The target, a single-stranded DNA-binding protein from Bacteroidota: MAGSVNKVILIGNLGKDPEIRVLENGTKLARFPIATSESYTDRTTNERKVITDWHNIVVWRGLADVIEKYVTKGQKIYIEGKLKTRSWQDESGATRYSTEVVADNMTMLSSRNENSANTPSNQPDFNTGNTPSKPKPMDSSVLSDDDDDDLPF

The starting design, an 88-residue minibinder: GNPFPAEEEKQWTEMFLENADSASDLFALLKEILKKAKRKKYIKLLKNYLKSKKNFKKLKKETLEYAADNPYDVDKLADFIIKIIKAQ

Predicted complex (target, then binder):
């Protein structure tokens, strides 16, 4: 029976400020890594251990606008999306792979207001990120798009 | 600076191609490539080519396949795009 699911759900912290790129028609892409951490107690040593994984996130259009405007290194976000894997050959001829999460929903779990209390990061695990993600903005200029300049004939 | 600028440009290009879901998005990306390659005179031909949904799907698919299979070279990429839009 043929069937598949490609769904990723992540909550994590940004590893660096998002990289932003904008096309001439205003279409925007944001790209950033997020870290997810898992802690456990090592039964042998009774030491707390942390395992961190890094995920490359790609966000489009209206979500990218929100990322550019409000999201910076260290902030915690909720992401829903799908995996996309690309392959290419590098200069030495070796096949390389890149797997990214293309997000279609995002919720900020830490806000600028969380830091206004002048308090170190001693925050509860709860947050107000249960709100549905913002609707995807439609580029309303798609049908009536004009070029930047007239072209020679 | 970025330690792999050509590889980064390839990745950005492929990400935009893969996620372009309208003629406007694809046109904006490919117009930028033609400008970088100093092939501005083909921009109007590109815009006219992309008025067809069939042409949009063909150009997007073939350009993505070319970009994935080849090292990044803006001049060769532009020439590939021009080859497709001229072959009507």
């Amino acid at each position: 029976m043929a069937g598949s699911v490609n769904k990723v759900i992540l909550i994590g912290n940004l590893g660096k400020d998002p990289e932003i790129r904008v096309l001439e028609n205003g279409t925007k892409l944001a790209r950033f890594p997020i870290a997810t951490s898992e802690s456990y107690t090592d039964r042998t040593t009774n030491e707390r251990k942390v395992i961190t994984d890094w995920h490359n996130i790609v966000v489009w259009r209206g979500l990218a606008d929100v990322i550019e405007k409000y999201v910076t290194k260290g902030q915690k976000i909720y992401i829903e999306g799908k995996l996309k894997t690309r392959s290419w050959q590098d200069e030495s001829g070796a096949t390389r792979y890149s797997t990214e999460v293309v997000a279609d929903n995002m919720t900020m779990l830490s806000s600028r207001n969380e830091n206004s209390a002048n308090t170190p990061s001693n925050q509860p695990d709860f947050n107000t990120g249960n709100t549905p993600s913002k609707p995807k903005p439609m580029d309303s200029s798609v049908l009536s798009d004009d070029d930047d300049d007239d072209l020679p004939f | 600076g970025n330690p792999f600028p050509a590889e980064e440009e390839k990745q950005w290009t492929e990400m935009f191609l893969e996620n372009a879901d309208s003629a406007s998005d694809l046109f904006a990306l490919l117009k930028e490539i033609l400008k970088k390659a100093k092939r501005k005179k083909y921009i109007k031909l590109l815009k006219n080519y992309l008025k067809s949904k069939k042409n949009f799907k063909k150009l997007k698919k073939e350009t993505l396949e070319y970009a994935a299979d080849n090292p990044y070279d803006v001049d060769k990429l532009a020439d590939f795009i021009i080859k497709i839009i001229k072959a009507q």

The site lay across the target's strands and adjoining loops. There Leu23, Leu29, Val58 and Trp60 formed a hydrophobic patch among charged residues, including Arg21, Glu24, Arg31 and Arg61, with Arg86 and Trp88 further along. The binder covered this surface with its first two helices. All structures and effects on binding here are a model's presumably reasonable guesses, and none was measured.

## Design 1: Trp12 to Lys

Binder Trp12, in helix 1, rested against target Glu19, Arg21, Leu29 and Arg31. Following its substitution by Lys, predicted binding was greatly reduced, and the starting design remained the current lead. The variant could not be placed reliably, probably because lysine lacked the broad ring and put positive charge between arginines.

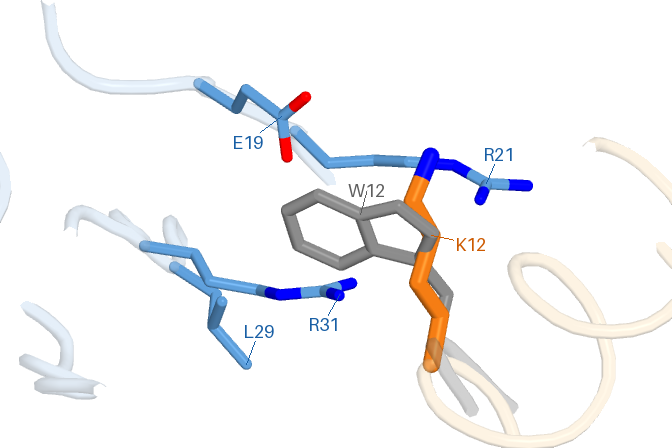
Trp12 to Lys on the earlier pose, with the old side chain gray, the new one orange, and target Glu19, Arg21, Leu29 and Arg31 blue. Throughout, dashed lines are the polar contacts of just the one model drawn; only those that persist from model to model count as bonds in the text.

## Design 2: Glu8 to Ser

Binder Glu8, in helix 1, sat near the like charge of target Glu19. The verdict on Ser was essentially unchanged predicted binding, so it was not kept. Serine found no lasting partner. The binder shifted, bringing its N-terminus against target Lys16 and Trp54 but losing contacts with Arg31 and Arg61, and these changes may have cancelled.

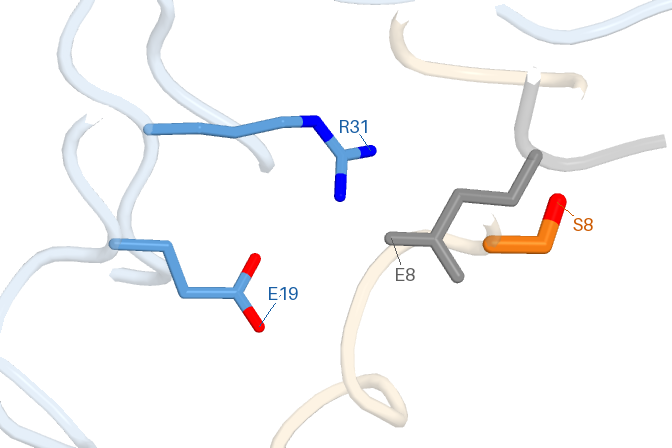
Glu8 to Ser, beside target Glu19 and Arg31.

## Design 3: Lys31 to Arg

Binder Lys31, in helix 2, lay against target Glu24 in a salt bridge. As a result of the substitution to Arg, modelled affinity decreased sharply. No dependable pose emerged. Since the charge was preserved, the bulkier tip may have mattered, but the contacts did not explain so large a loss.

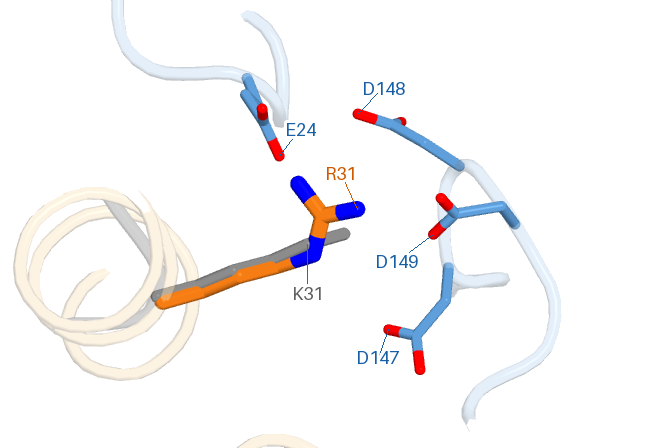
Lys31 to Arg on the earlier pose, with target Glu24 and Asp147 to Asp149.

## Design 4: Gln11 to Met

Binder Gln11, in helix 1, hydrogen-bonded to target Arg31. When Met went into the binder here, predicted affinity held, and the current lead stood. In a shifted pose, methionine leaned on that arginine and binder Glu32 bonded to the backbone of target Glu24, apparently making up for the lost bond.

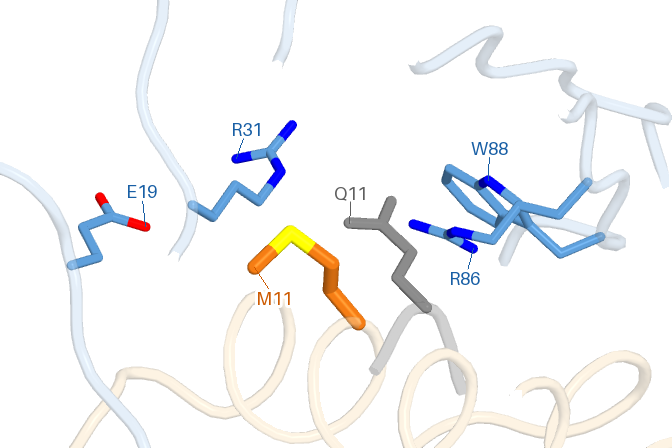
Gln11 to Met, among target Glu19, Arg31, Arg86 and Trp88.

## Design 5: Glu7 to His

Binder Glu7, in helix 1, lay against target Trp88. Following the substitution to His, computed binding was much reduced. The binder's position became uncertain; perhaps a rigid ring fitted beside the tryptophan less well than flexible glutamate.

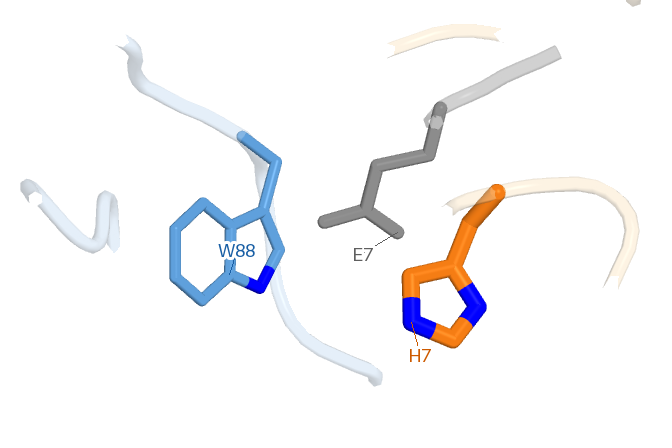
Glu7 to His, next to target Trp88.

## Design 6: Ser24 to Leu and Asp25 to Gln

Both binder residues, in helix 2, hydrogen-bonded to target Asn25, and Asp25 also engaged target Thr27 and Arg61. The verdict on Leu and Gln together was far weaker predicted binding, without a trustworthy pose. Disruption of this polar network was a likely cause, though neither substitution was tested alone.

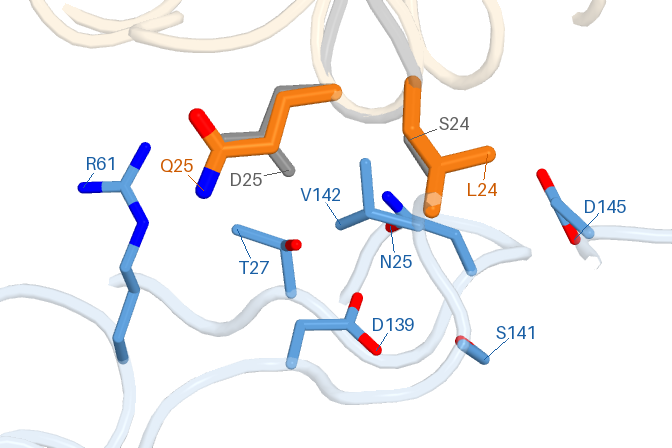
Ser24 to Leu and Asp25 to Gln on the earlier pose, near target Asn25, Thr27 and Arg61.

## Design 7: Trp12 to Ala and Ala68 to Tyr

Binder Trp12 covered target Leu29 and its charged neighbours, while Ala68, in helix 4, grazed target Ser87 and Trp88. As a result of substituting Ala and Tyr respectively, expected affinity decreased steeply. No reliable complex was obtained. As in design 1, removing the tryptophan could have sufficed, but the tyrosine may have contributed.

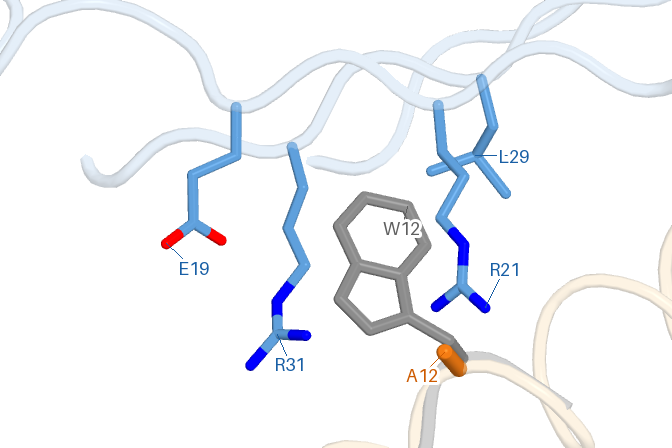
Trp12 to Ala on the earlier pose, with target Glu19, Arg21, Leu29 and Arg31.

## Design 8: Gln11 to Gly and Asp21 to Trp

Binder Gln11 bonded to target Arg31, and Asp21, in the loop after helix 1, paired with target Arg61. When Gly and Trp took their places, predicted affinity fell a long way, and the pose was unresolved. Glycine may have loosened the helix, and tryptophan could not supply the salt bridge, but their effects were inseparable.

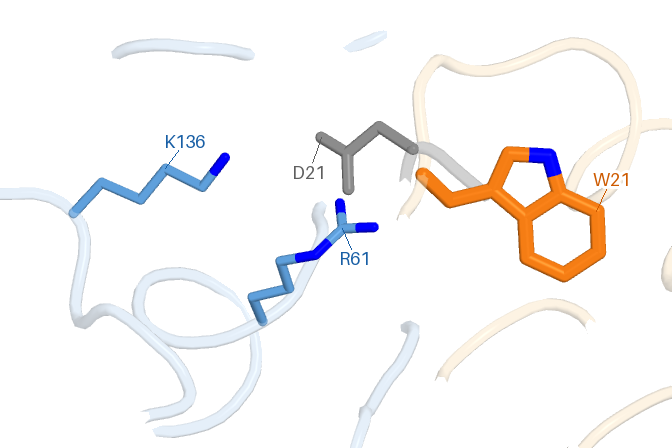
Asp21 to Trp on the earlier pose, with target Arg61 and Lys136.

## Design 9: Lys44 to Glu

Binder Lys44, in helix 3, had no consistent contact with the target. Following its substitution by Glu, modelled binding was practically unaltered, and the change was set aside. Glutamate found no partner either, which probably explained why reversing the charge mattered so little.

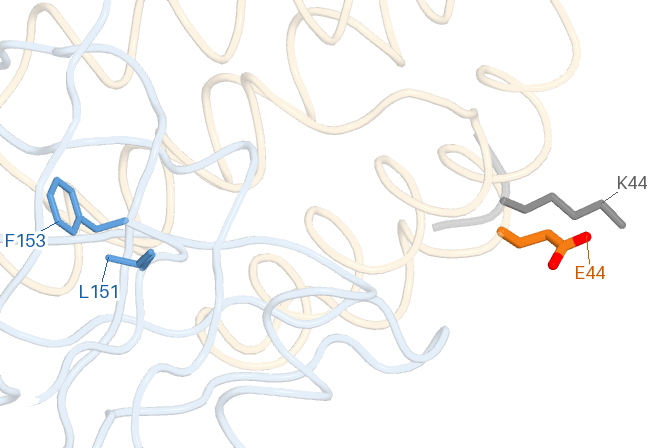
Lys44 to Glu, with target Leu151 and Phe153.

## Design 10: Glu18 to Tyr

Binder Glu18, late in helix 1, rested on target Lys84. The verdict on Tyr was reduced predicted binding. Its contacts could not be established, but an acid plausibly suited the basic surroundings of target Lys84 and Arg86 better than a bulky ring.

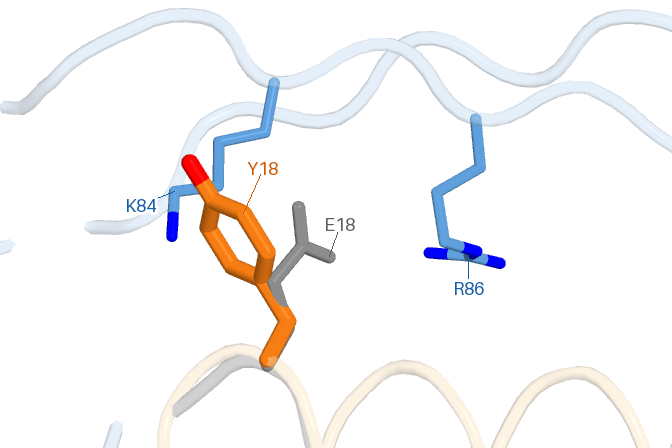
Glu18 to Tyr on the earlier pose, beside target Lys84 and Arg86.

## Design 11: Met15 to Leu and Ser22 to Arg

Binder Met15, in helix 1, touched target Leu29, Arg31, Val58 and Glu100, whereas the binder's loop residue Ser22 had no regular partner. As a result of substituting Leu and Arg, computed affinity decreased greatly, leaving no credible pose. Leucine might have lost packing, or arginine might have disturbed the loop near target Arg61; this design alone could not say which.

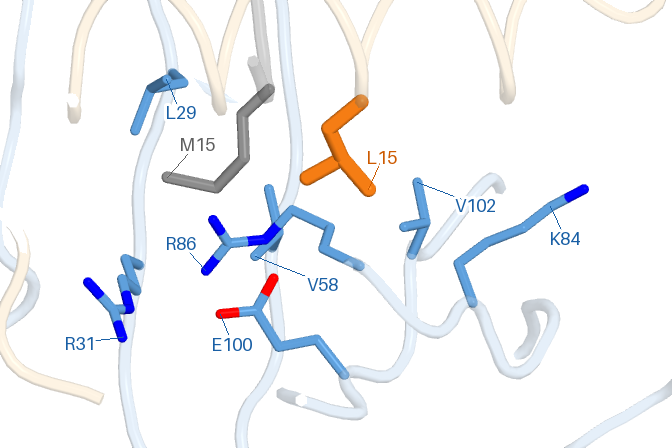
Met15 to Leu, among target Leu29, Arg31, Val58, Arg86 and Glu100.

## Design 12: Met15 to Leu and Asp69 to Lys

The same substitution over the hydrophobic patch was paired with Lys for binder Asp69, a helix 4 residue without a stable target contact. When both went into the binder, predicted affinity rose, and this became the current lead.

Leu15 kept only target Leu29 of methionine's partners, Lys69 brushed target Gln89, and binder Glu32 bonded to the backbone of target Glu24. Neither substitution could take sole credit, but leucine was evidently tolerable, which cast suspicion on Arg22 in design 11.

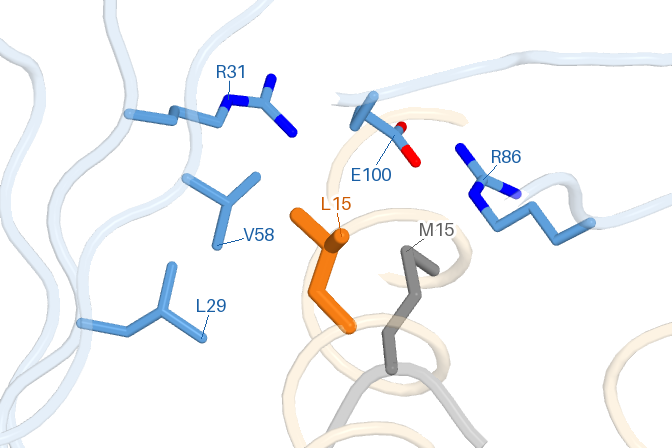
Met15 to Leu, with target Leu29, Arg31, Val58, Arg86 and Glu100.

## Design 13: Phe27 to Lys

Binder Phe27, in helix 2, made no persistent target contact. Following its substitution by Lys, predicted binding stayed about level with the current lead, which was retained. Lysine was equally unengaged, suggesting that this position contributed little to the interface.

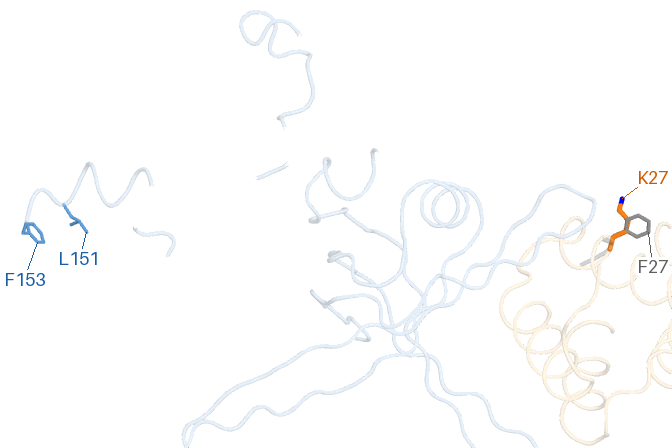
Phe27 to Lys, with target Leu151 and Phe153.

## Design 14: Glu14 to Leu

Binder Glu14, in helix 1, formed a salt bridge with target Arg86. The verdict on Leu was improved predicted binding, and it joined the current lead.

Leucine settled against target Trp88. Binder Gln11 switched its hydrogen bond from target Arg31 to Arg86 and also met Trp88, while binder Lys10 bonded to the backbone of target Gln89. Covering the aromatic ring was probably worth more than the salt bridge, since charged groups pay to shed their water.

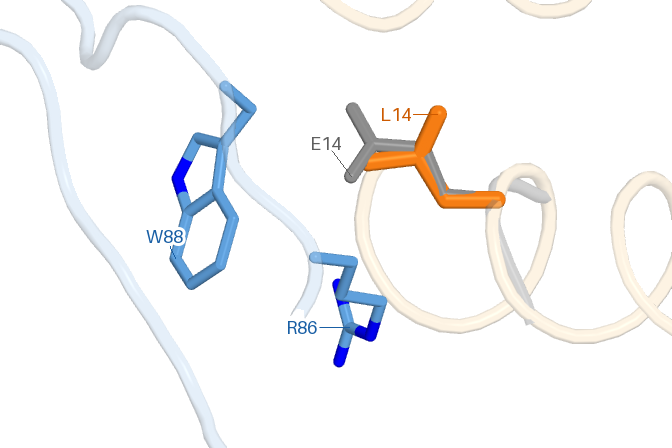
Glu14 to Leu, beside target Arg86 and Trp88.

## Design 15: Leu29 to Trp

The binder's own Leu29, in helix 2, touched target Leu23. As a result of its substitution by Trp, modelled affinity decreased, so leucine stayed. Tryptophan still reached Leu23, but binder Trp12 lost target Ile20, and binder Leu15 and Glu18 lost target Arg86. The larger ring may have levered helix 1 out of position.

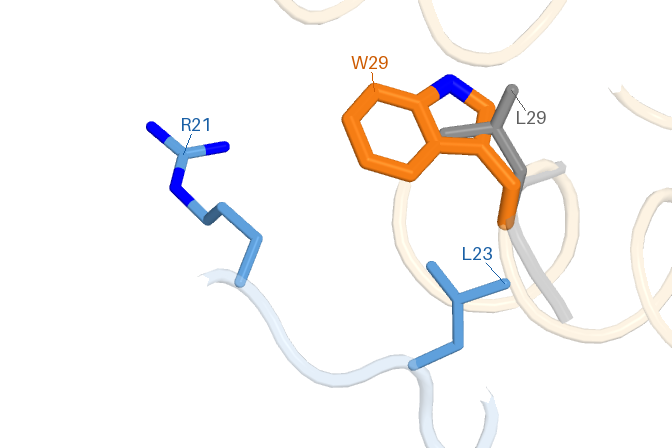
Leu29 to Trp, with the old binder laid onto the new pose, near target Arg21 and Leu23.

## Design 16: Phe4 to Ser

Binder Phe4, in the N-terminal loop, had no settled partner on the target. When Ser went in, expected affinity rose, and the substitution was kept. Serine hydrogen-bonded to target Glu91, a plausible source of the gain. Elsewhere, binder Asp25 met target Trp60, although binder Ser24 lost a backbone hydrogen bond with target Asn25 and binder Glu7 approached the like charge of Glu91.

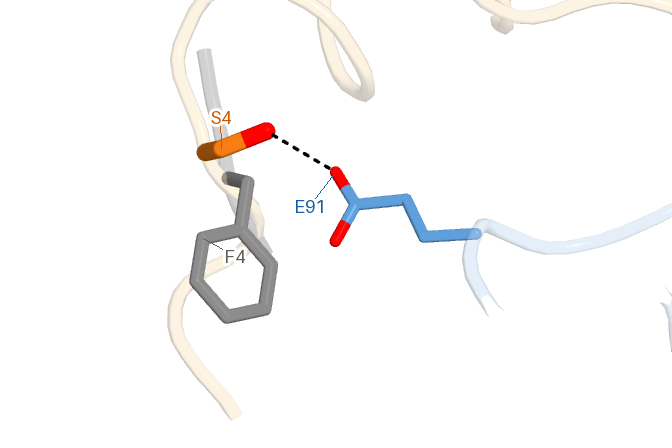
Phe4 to Ser, next to target Glu91.

## The best design and what the target wants

Design 16 was the best overall: GNPSPAEEEKQWTLLFLENADSASDLFALLKEILKKAKRKKYIKLLKNYLKSKKNFKKLKKETLEYAAKNPYDVDKLADFIIKIIKAQ

It carried Phe4 to Ser, Glu14 to Leu, Met15 to Leu and Asp69 to Lys, and its predicted binding was far better than that of the starting design.

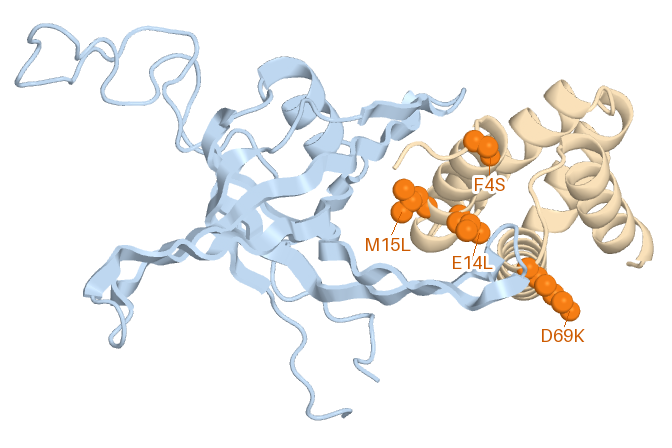
The final complex, with the target pale blue, the binder pale orange and the side chains that differ from the start as orange spheres.

The predictions favored a hydrophobic face on helix 1: a large aromatic at binder position 12 over target Leu29 and the neighbouring arginines, and leucine at 14 against target Trp88. Leucine at 15 served well in company with Lys69. Binder Phe16, never varied, covered target Leu23 and Trp60, and at binder position 29 leucine was preferred to tryptophan.

Around this core, they favored polar binder residues matched to the target: serine at 4 for Glu91, glutamate at 7 and 18 for Trp88 and Arg86, aspartate at 21 and 25 for Arg61, and lysine at 31 for Glu24. The case for the aspartates rested on paired substitutions. Changes at 8, 27 and 44, or methionine at 11, made little difference. The predictions argued against removing the ring at 12, adding rings at 7, 18 or 29, and placing arginine at 31 or, less certainly, at 22.